# Side-chain replacements in an antibody Fv modelled against an antibiotic biosynthesis monooxygenase

The target, an antibiotic biosynthesis monooxygenase from Desulfovibrionaceae: METICVHVLFEARPGFGDRLAKVLLRLQDNSRKDSGCLQYDMHRLPDDPDQFMLYERWESQELLDAHLGAEHLAGVQKEMADVLVDKPLITIWNPLKGE

The starting Fv (VH and VL): VH: QVQLVQSGAEVKKPGSSVKVSCKASGGSISNFAISWVRQAPGQGLEWMGWIIPKYDLTNYAQKFQGRVIITADESSNTAYMELNSLKSEDTAVYYCAKADYKLIIEGVLILFDGFDIWGQGTMVTVSS VL: DIVLTQTPLSLPVSLGDQASISCRSSQSNRNTILRNNLHWYLQKPGQSPKLLIYKVSNRASGVPDRFSGSGSGTDFTLKISRVEAEDLGVYFCSQYDYDDAITFGAGTKLELK

Predicted structure:
């Protein structure tokens, strides 16, 4: 199986960084329990407390797809809509393989 | 085996409204998205908007914003598209189409699959 | 908004020919999870569109293997290795836009010479 890597950039509305952080930490805790989650780590930009980065690794595309449909994510969507300035930037990556 | 059956053809005057229905069978509209797509005579496909009934989420093409209303009634398993202030340019076949979706929570993004099931189309003619 | 440009708009063929249809988007989707969400449909006269290829290269159920899709980024291609009479009609590409919108190309009419 080929590992799927996901990189996400979040931007909170000005002054909403701490609210977003609480939501993101709950998302982190729940997502790490999803089957196939190899890594799910939140980061905060040191010079701008309203900006965050998420790095994910998943065992397969099928398990990432199951995560994307997970019920715990639906509640997070509503809370995020209140605090985000815009949709996050989500990019999919392959690991760079050695020989 | 989802099927989508639409209401019959309509002839309308300019300035009036039309409401087209799209009844699903073989599956619940709560389980997928419904898009409305129109096709003027001799022309291509033009997306109008979608609804995700489970979350009561809608999105409308910019061209139709303010004139189109898309709704769903889960108890009758039926989606609706209402187009207001009709003009002769609105003469077209109106289709409903089903897509499966995934909600990408990190960004409140929605990943749609292709439209795998289409209704038969509803001809709406706008003439004076 | 993303604009999908199909070429050619009309493609006259003889039965048994190879056919190739291009779909070019005006820009890549910034969210790369959405970039390969490009689909192809065939509409025969008097019929609703039918899904042919989804997510660039996957054939829908019941679609013969003479149909293939390829591409990435902004450039996508549908190929038919040996055209049959049942393949005649109008082919549309579609892509998911950044703003949760769906865009269709203008269509390519595959017709007999």
């Amino acid at each position: 199986m080929e590992t799927i890597c996901v990189h996400v950039l979040f931007e909170a509305r000005p002054g909403f960084g701490d609210r977003l952080a609480k939501v993101l930490l709950r998302l982190q805790d729940n997502s790490r329990k999803d089957s196939g989650c190899l890594q799910y780590d939140m980061h905060r930009l040191p010079d701008d407390p309203d900006q965050f980065m998420l790095y994910e690794r998943w065992e397969s595309q099928e398990l990432l797809d199951a995560h994307l449909g997970a019920e715990h994510l639906a509640g997070v969507q509503k809370e995020m809509a209140d605090v985000l300035v815009d949709k996050p930037l989500i990019t999919i990556w392959n690991p760079l393989k050695g020989e | 085996q989802v099927q989508l059956v639409q209401s019959g053809a309509e002839v309308k005057k300019p300035g009036s409204s039309v409401k087209v229905s799209c009844k699903a069978s073989g599956g619940s509209i709560s389980n997928f998205a419904i898009s409305w797509v129109r096709q003027a005579p001799g022309q291509g496909l033009e997306w109008m908007g979608w609804i995700i009934p489970k979350y009561d989420l809608t999105n409308y093409a910019q061209k139709f914003q303010g004139r189109v209303i898309i709704t769903a009634d889960e108890s009758s398993n039926t989606a609706y598209m209402e187009l207001n202030s009709l003009k002769s340019e609105d003469t077209a076949v109106y289709y409903c189409a089903k897509a499966d979706y995934k909600l990408i929570i990190e960004g409140v993004l929605i990943l749609f699959d292709g439209f795998d099931i289409w209704g038969q189309g509803t001809m709406v003619t706008v003439s004076s | 908004d993303i604009v999908l440009t199909q070429t050619p708009l009309s493609l006259p063929v003889s039965l048994g020919d190879q056919a190739s249809i291009s779909c070019r988007s005006s820009q890549s989707n910034r969210n790369t999870i959405l970039r390969n969400n490009l689909h192809w449909y065939l509409q025969k006269p008097g019929q609703s569109p039918k899904l042919l290829i989804y997510k660039v290269s996957n054939r829908a159920s019941g679609v013969p293997d003479r149909f293939s899709g390829s591409g990435s980024g902004t450039d996508f291609t549908l190929k038919i290795s040996r055209v049959e009479a049942e393949d005649l009609g109008v082919y549309f590409c579609s892509q998911y836009d950044y703003d949760d919108a769906i865009t269709f190309g203008a269509g390519t009419k595959l017709e007999l010479k």

The site comprised helices and loops from Gln61 to Pro88, helical Leu27, and strands bearing Tyr40, Glu56 and Leu89 to Ile92. Numbering is sequential along each chain, and antibody residues are labelled heavy-chain or light-chain; all others belong to the target.

All structures and binding outcomes were computed, not measured. The starting Fv, which served as the first working design, could not be placed reliably on the target.

## Heavy-chain L103Y/E106G

Following L103Y/E106G in CDR-H3, the complex showed essentially unchanged predicted binding. Heavy-chain Tyr103 formed a main-chain hydrogen bond with the backbone of Leu68, while heavy-chain Gly106, lacking a side chain, only grazed Leu27 and Gln77. The replacements may have been individually neutral or may have offset each other. Neither was kept.

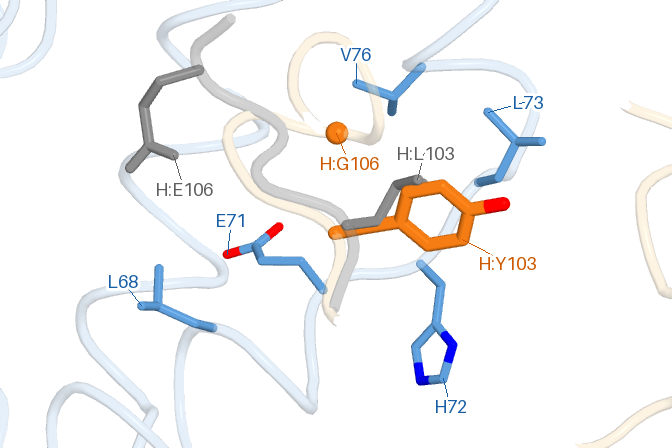
Heavy-chain L103Y/E106G near Leu68, Glu71 and His72, with old side chains gray, new ones orange and target residues blue. Dashes in these pictures mark polar contacts in a single prediction; only those that persist from model to model count as bonds in the text.

## Heavy-chain L57Q with light-chain I33L

With L57Q in CDR-H2 and I33L in CDR-L1, the mutant was predicted to underperform the working design. One replacement added polarity and the other moved a side-chain branch, but neither Fv had a dependable placement, so contacts could not explain the decline. Both were discarded.

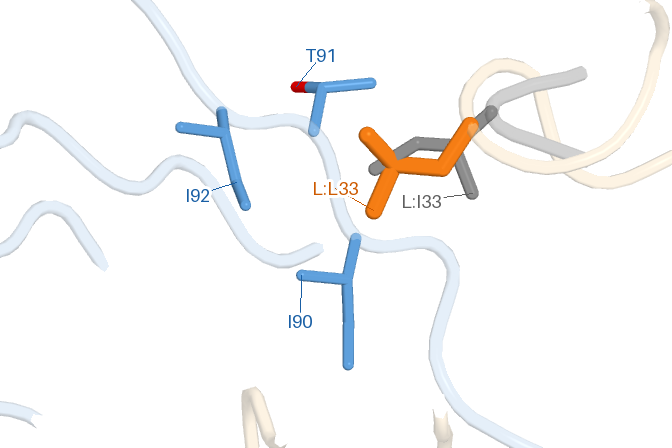
Light-chain I33L beside Ile90, Thr91 and Ile92.

## Heavy-chain I105L/L109D

When I105L/L109D was applied, predicted binding went down. Aspartate put a charge into a largely hydrophobic stretch of CDR-H3, which could be costly if buried. The binding mode remained uncertain, however, leaving the cause unresolved, and the pair was dropped.

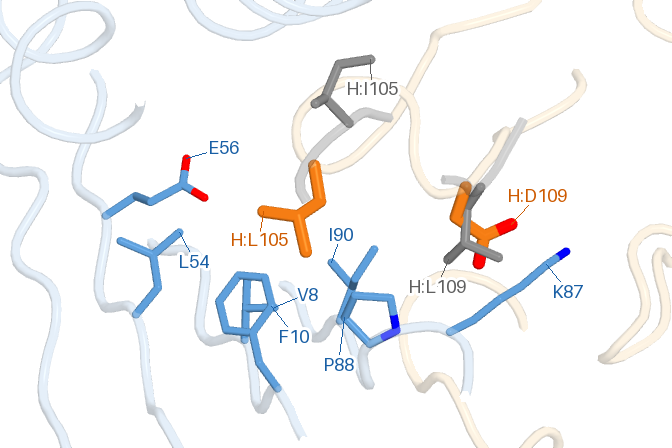
Heavy-chain I105L/L109D with Phe10, Glu56, Lys87 and Ile90.

## Heavy-chain I105F/V108Q

Here I105F/V108Q lowered predicted binding. An aromatic ring and a polar amide replaced compact aliphatic side chains, again without yielding a trustworthy complex to interpret. The starting sequence remained the working design.

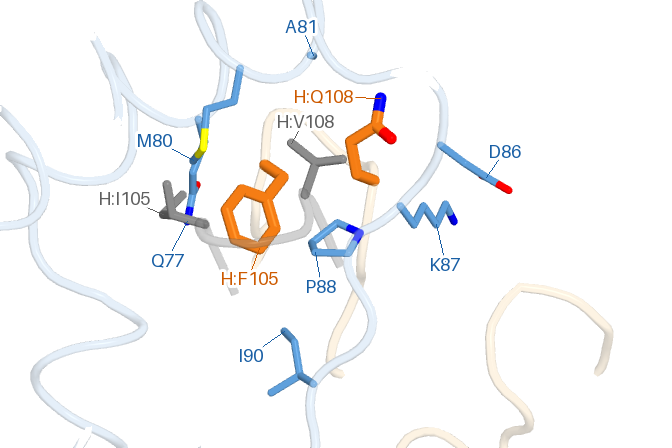
Heavy-chain I105F/V108Q with Gln77, Met80, Ala81 and Pro88.

## Heavy-chain P53L/V108P

In terms of predicted binding, P53L/V108P made the mutant superior to the working design, and a defined interface emerged. Heavy-chain Pro108 rested against Ala81 and Pro88, and its backbone hydrogen-bonded to Lys87. Proline restricts the main chain and may have held CDR-H3 in a suitable shape. Heavy-chain Leu53 in CDR-H2 made no persistent target contact, although an indirect contribution could not be excluded. Both were carried forward.

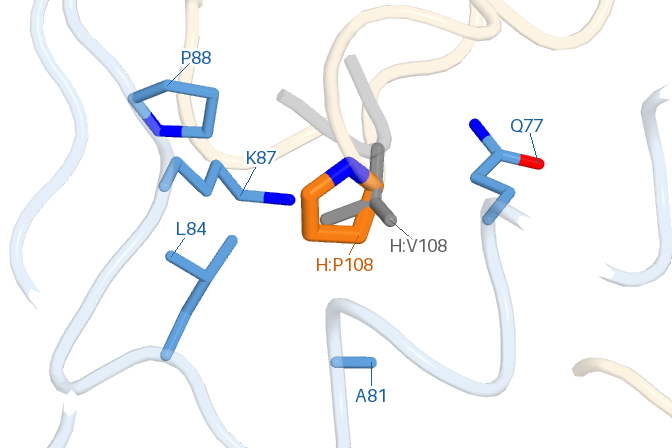
Heavy-chain V108P beside Ala81, Lys87 and Pro88.

## Heavy-chain P108Y

Following P108Y, the complex showed impaired predicted binding. The fit against Ala81 and Pro88 and the bond to Lys87 gave way to an uncertain placement. This single replacement suggested that the compact, rigid proline mattered, and it was retained.

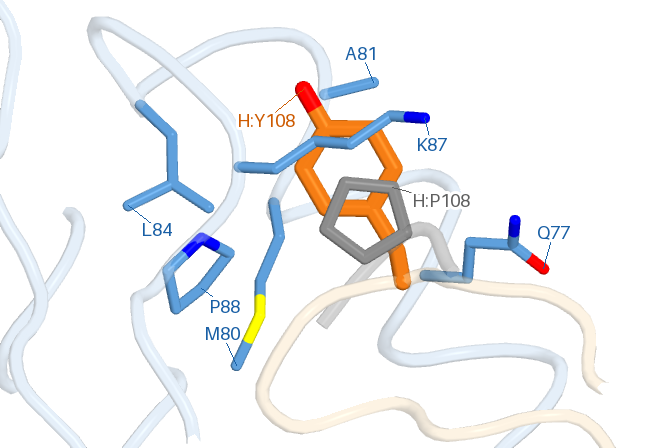
Heavy-chain P108Y near Ala81, Leu84, Lys87 and Pro88.

## Heavy-chain L103Y with light-chain N31D

With L103Y and N31D included, the mutant was predicted to outbind the working design by a wide margin. Heavy-chain Leu103 had only brushed the target, whereas Tyr103 lay against Gln77 and hydrogen-bonded to it through its backbone. Heavy-chain Pro108 also reached Gln77.

Light-chain Asn31 had contacted Leu89 and bonded to the Ile90 backbone; Asp31 instead paired backbone to backbone with Ile92. Light-chain Thr32 gave up its contacts with Ile90, Thr91 and Ile92, light-chain Ile33 took over the main-chain pairing with Ile90, and light-chain Arg35 settled against Ile92. CDR-L1 thus appeared to shift register along the strand. Either change could have driven the gain, and both were adopted.

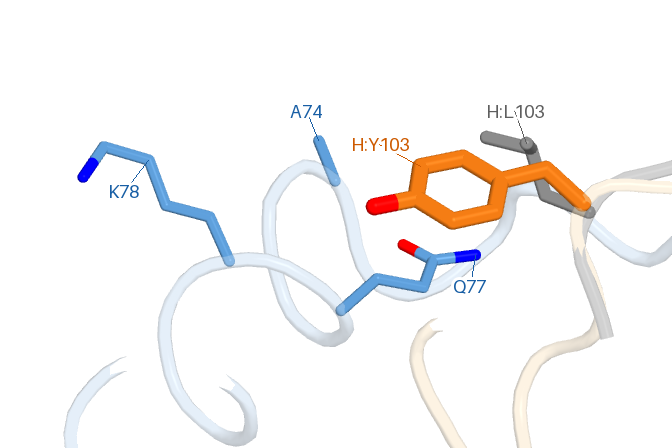
Heavy-chain L103Y beside Ala74, Gln77 and Lys78.

## Light-chain Y98E

When Y98E was applied to CDR-L3, predicted binding fell. Light-chain Glu98 preserved the backbone bond to Lys87 but lost the tyrosine's hydrogen bond to the Ile90 backbone. Light-chain Asp31 and Arg35 also lost hold of Ile92, and new contacts with Leu68 and Leu89 did not compensate. The tyrosine probably helped position the light chain on the strand, and it stayed.

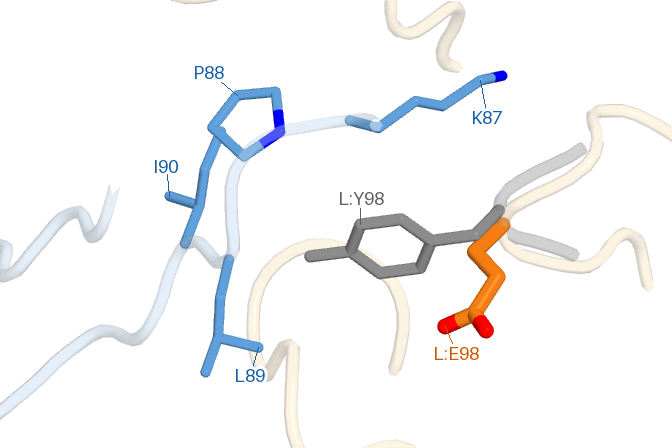
Light-chain Y98E beside Lys87, Pro88, Leu89 and Ile90.

## Light-chain D100E

Here D100E in CDR-L3 raised predicted binding. Both acids formed a salt bridge with Lys87, so the contacts alone did not explain the gain. The extra methylene of glutamate may have allowed a more relaxed approach to the lysine. The mutant became the working design.

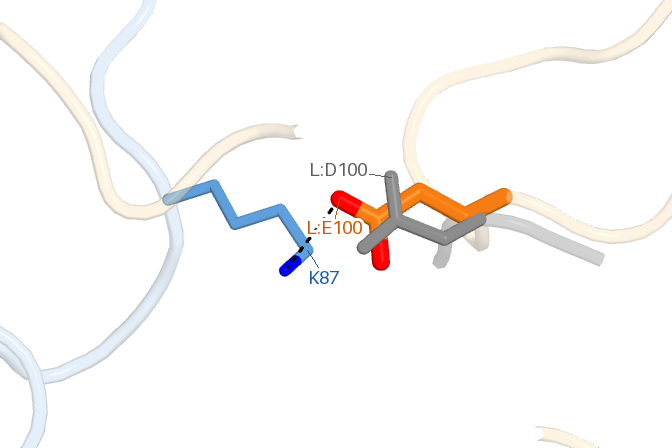
Light-chain D100E beside Lys87.

## Light-chain T32R/R35K

For predicted binding, T32R/R35K left the mutant far inferior to the working design. Light-chain Arg32, like the threonine, only skimmed the strand, while light-chain Lys35 lost the arginine's close fit against Ile92. Lysine conserves charge but lacks the flat guanidinium group, which may have mattered, as may the added bulk and charge at position 32. The pair was rejected.

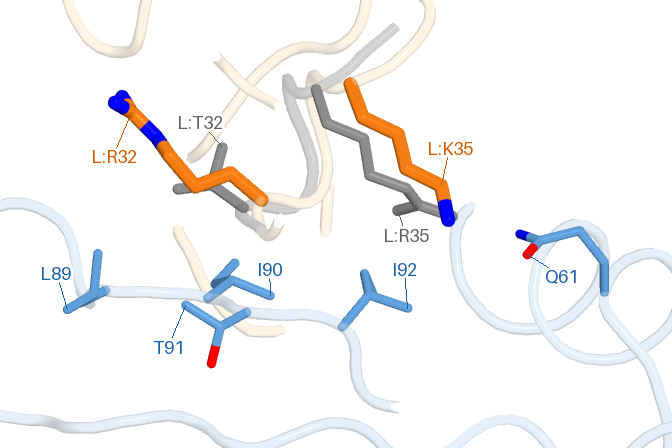
Light-chain T32R/R35K near Ile90, Thr91 and Ile92.

## Heavy-chain I104V with light-chain D31G

Following I104V and D31G, the complex showed improved predicted binding. Heavy-chain Ile104 had leaned on Leu68; the smaller Val104 instead hydrogen-bonded to Gln77 through its backbone. Light-chain Gly31 maintained the main-chain pairing with Ile92, which evidently needed no carboxylate. Smaller side chains may have let the loops seat better, but their contributions were not separated. Both were kept.

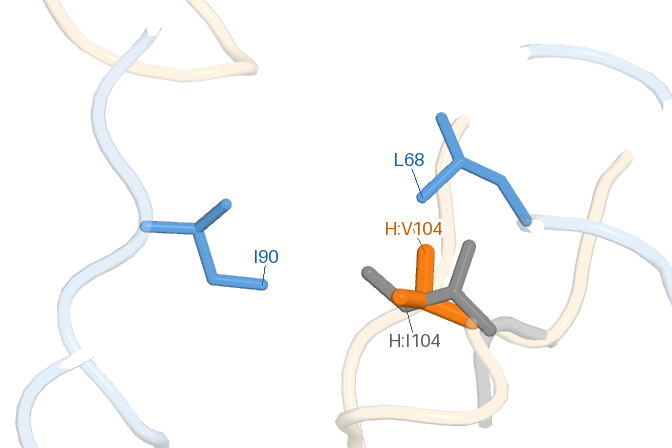
Heavy-chain I104V with Leu68 and Ile90.

## Heavy-chain Y103W with light-chain G31M

With Y103W and G31M present, the mutant was expected to fall far short of the working design. Heavy-chain Trp103 kept the Gln77 interactions and added Lys78, light-chain Met31 still paired with Ile92, and light-chain Ile33 gained contact with Ile92. The contacts therefore did not account for the loss, although strain from the larger side chains was possible. Neither was retained.

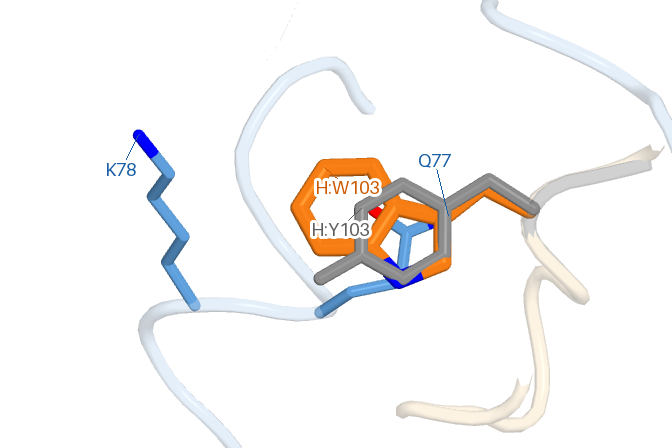
Heavy-chain Y103W beside Gln77 and Lys78.

## Heavy-chain Y103K with light-chain R35Y

When Y103K and R35Y were applied, predicted binding dropped sharply. Heavy-chain Lys103 still touched Gln77 but lost the backbone bond, and heavy-chain Pro108 withdrew from Gln77. Light-chain Tyr35 failed to reproduce the arginine's contact with Ile92. Weakening of either region could have been responsible, and the working design stood.

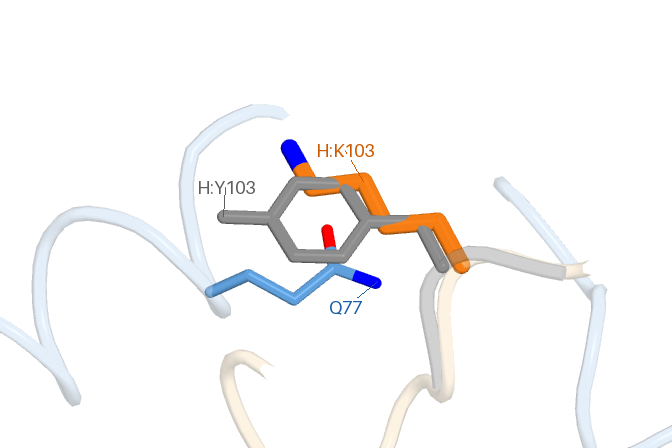
Heavy-chain Y103K beside Gln77.

## Heavy-chain E106W/G107I

Here E106W/G107I greatly lowered predicted binding. Heavy-chain Glu106 had nestled against Tyr40 and His67 and hydrogen-bonded to both, despite the nearby negative charge of Glu56. Trp106 exchanged these for hydrophobic contacts with Phe10, Leu27, Leu73 and Met80. Heavy-chain Ile107 pressed on Lys87, Pro88 and Ile90, where glycine had made only glancing contact.

Heavy-chain Val104 and Ile105 gained contacts, but heavy-chain Tyr103 lost Gln77 and heavy-chain Lys102 lost Gly69. The added bulk apparently displaced the loop, and hydrophobic contact did not repay the lost hydrogen bonds. The mutant was discarded.

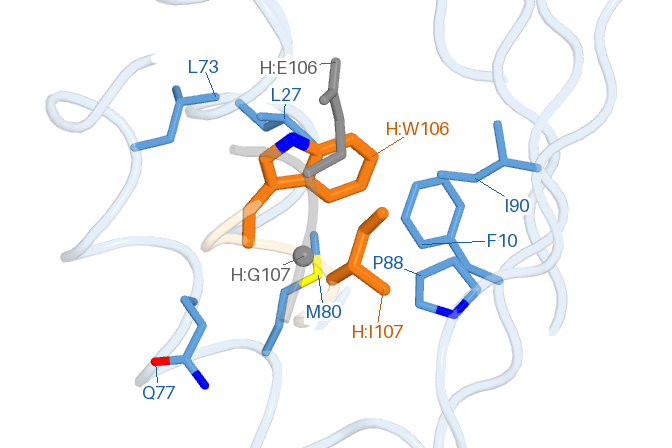
Heavy-chain E106W/G107I among Phe10, Leu27, Leu73, Met80, Pro88 and Ile90.

## Heavy-chain P108Y, retested

In this later background, P108Y made the mutant far inferior to the working design in predicted binding. Heavy-chain Tyr108 extended the proline's contacts with Gln77 and Ala81 to Leu84, Lys87 and Pro88, but lost the backbone bond to Lys87. Despite some gains elsewhere, heavy-chain Tyr103 and Val104 lost their bonds to Gln77, and heavy-chain Ile105 left His67. This again suggested that proline supported the shape of the whole loop, and it was kept.

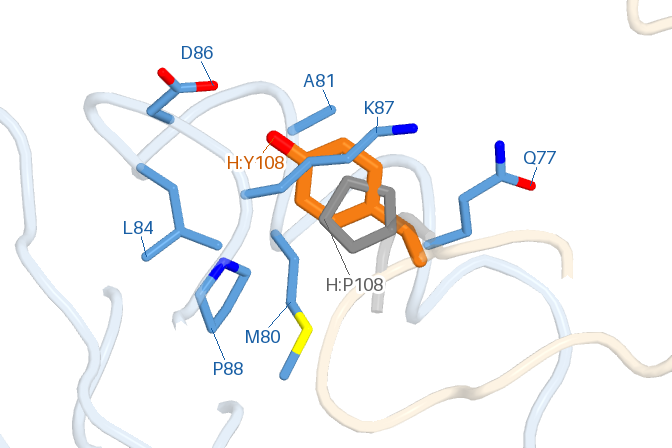
Heavy-chain P108Y with Gln77, Ala81, Leu84, Lys87 and Pro88.

## The resulting design

The best design combined heavy-chain P53L/L103Y/I104V/V108P with light-chain N31G/D100E. It had a confidently modelled interface and was predicted to bind far better than the starting Fv.

Its sequence: VH: QVQLVQSGAEVKKPGSSVKVSCKASGGSISNFAISWVRQAPGQGLEWMGWIILKYDLTNYAQKFQGRVIITADESSNTAYMELNSLKSEDTAVYYCAKADYKYVIEGPLILFDGFDIWGQGTMVTVSS VL: DIVLTQTPLSLPVSLGDQASISCRSSQSNRGTILRNNLHWYLQKPGQSPKLLIYKVSNRASGVPDRFSGSGSGTDFTLKISRVEAEDLGVYFCSQYDYDEAITFGAGTKLELK

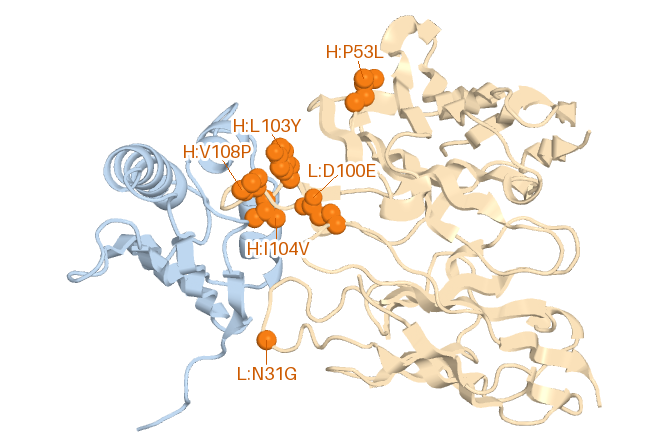
The final complex, with the target pale blue, the Fv pale orange and side chains differing from the start as orange spheres.

## What the predictions favored

In the heavy chain, the predictions favored a CDR-H3 with aromatic Tyr103 and small Val104 presenting their backbones to Gln77, supported by rigid Pro108 against Ala81. Aliphatic Ile105 lay among Leu27, His67, Ala70 and His72, and polar Glu106, next to compact Gly107, bonded to Tyr40 and His67. Heavy-chain Lys54 and Tyr55 engaged Glu71, although neither was varied.

In the light chain, they favored main-chain pairing of Gly31 and Ile33 with Ile92 and Ile90, an arginine at position 35 against Ile92, a tyrosine at 98 bonded to the Ile90 backbone, and a glutamate at 100 facing Lys87.

They disfavored tyrosine at heavy-chain 108 and glutamate at light-chain 98. Mutants that removed light-chain Arg35 or added bulk at heavy-chain 106 and 107 also fared poorly, as did the one enlarging heavy-chain Tyr103 and light-chain Gly31, though all were paired replacements. Overall, the models favored preserving loop shape and hydrogen bonds over enlarging side chains to touch more of the target.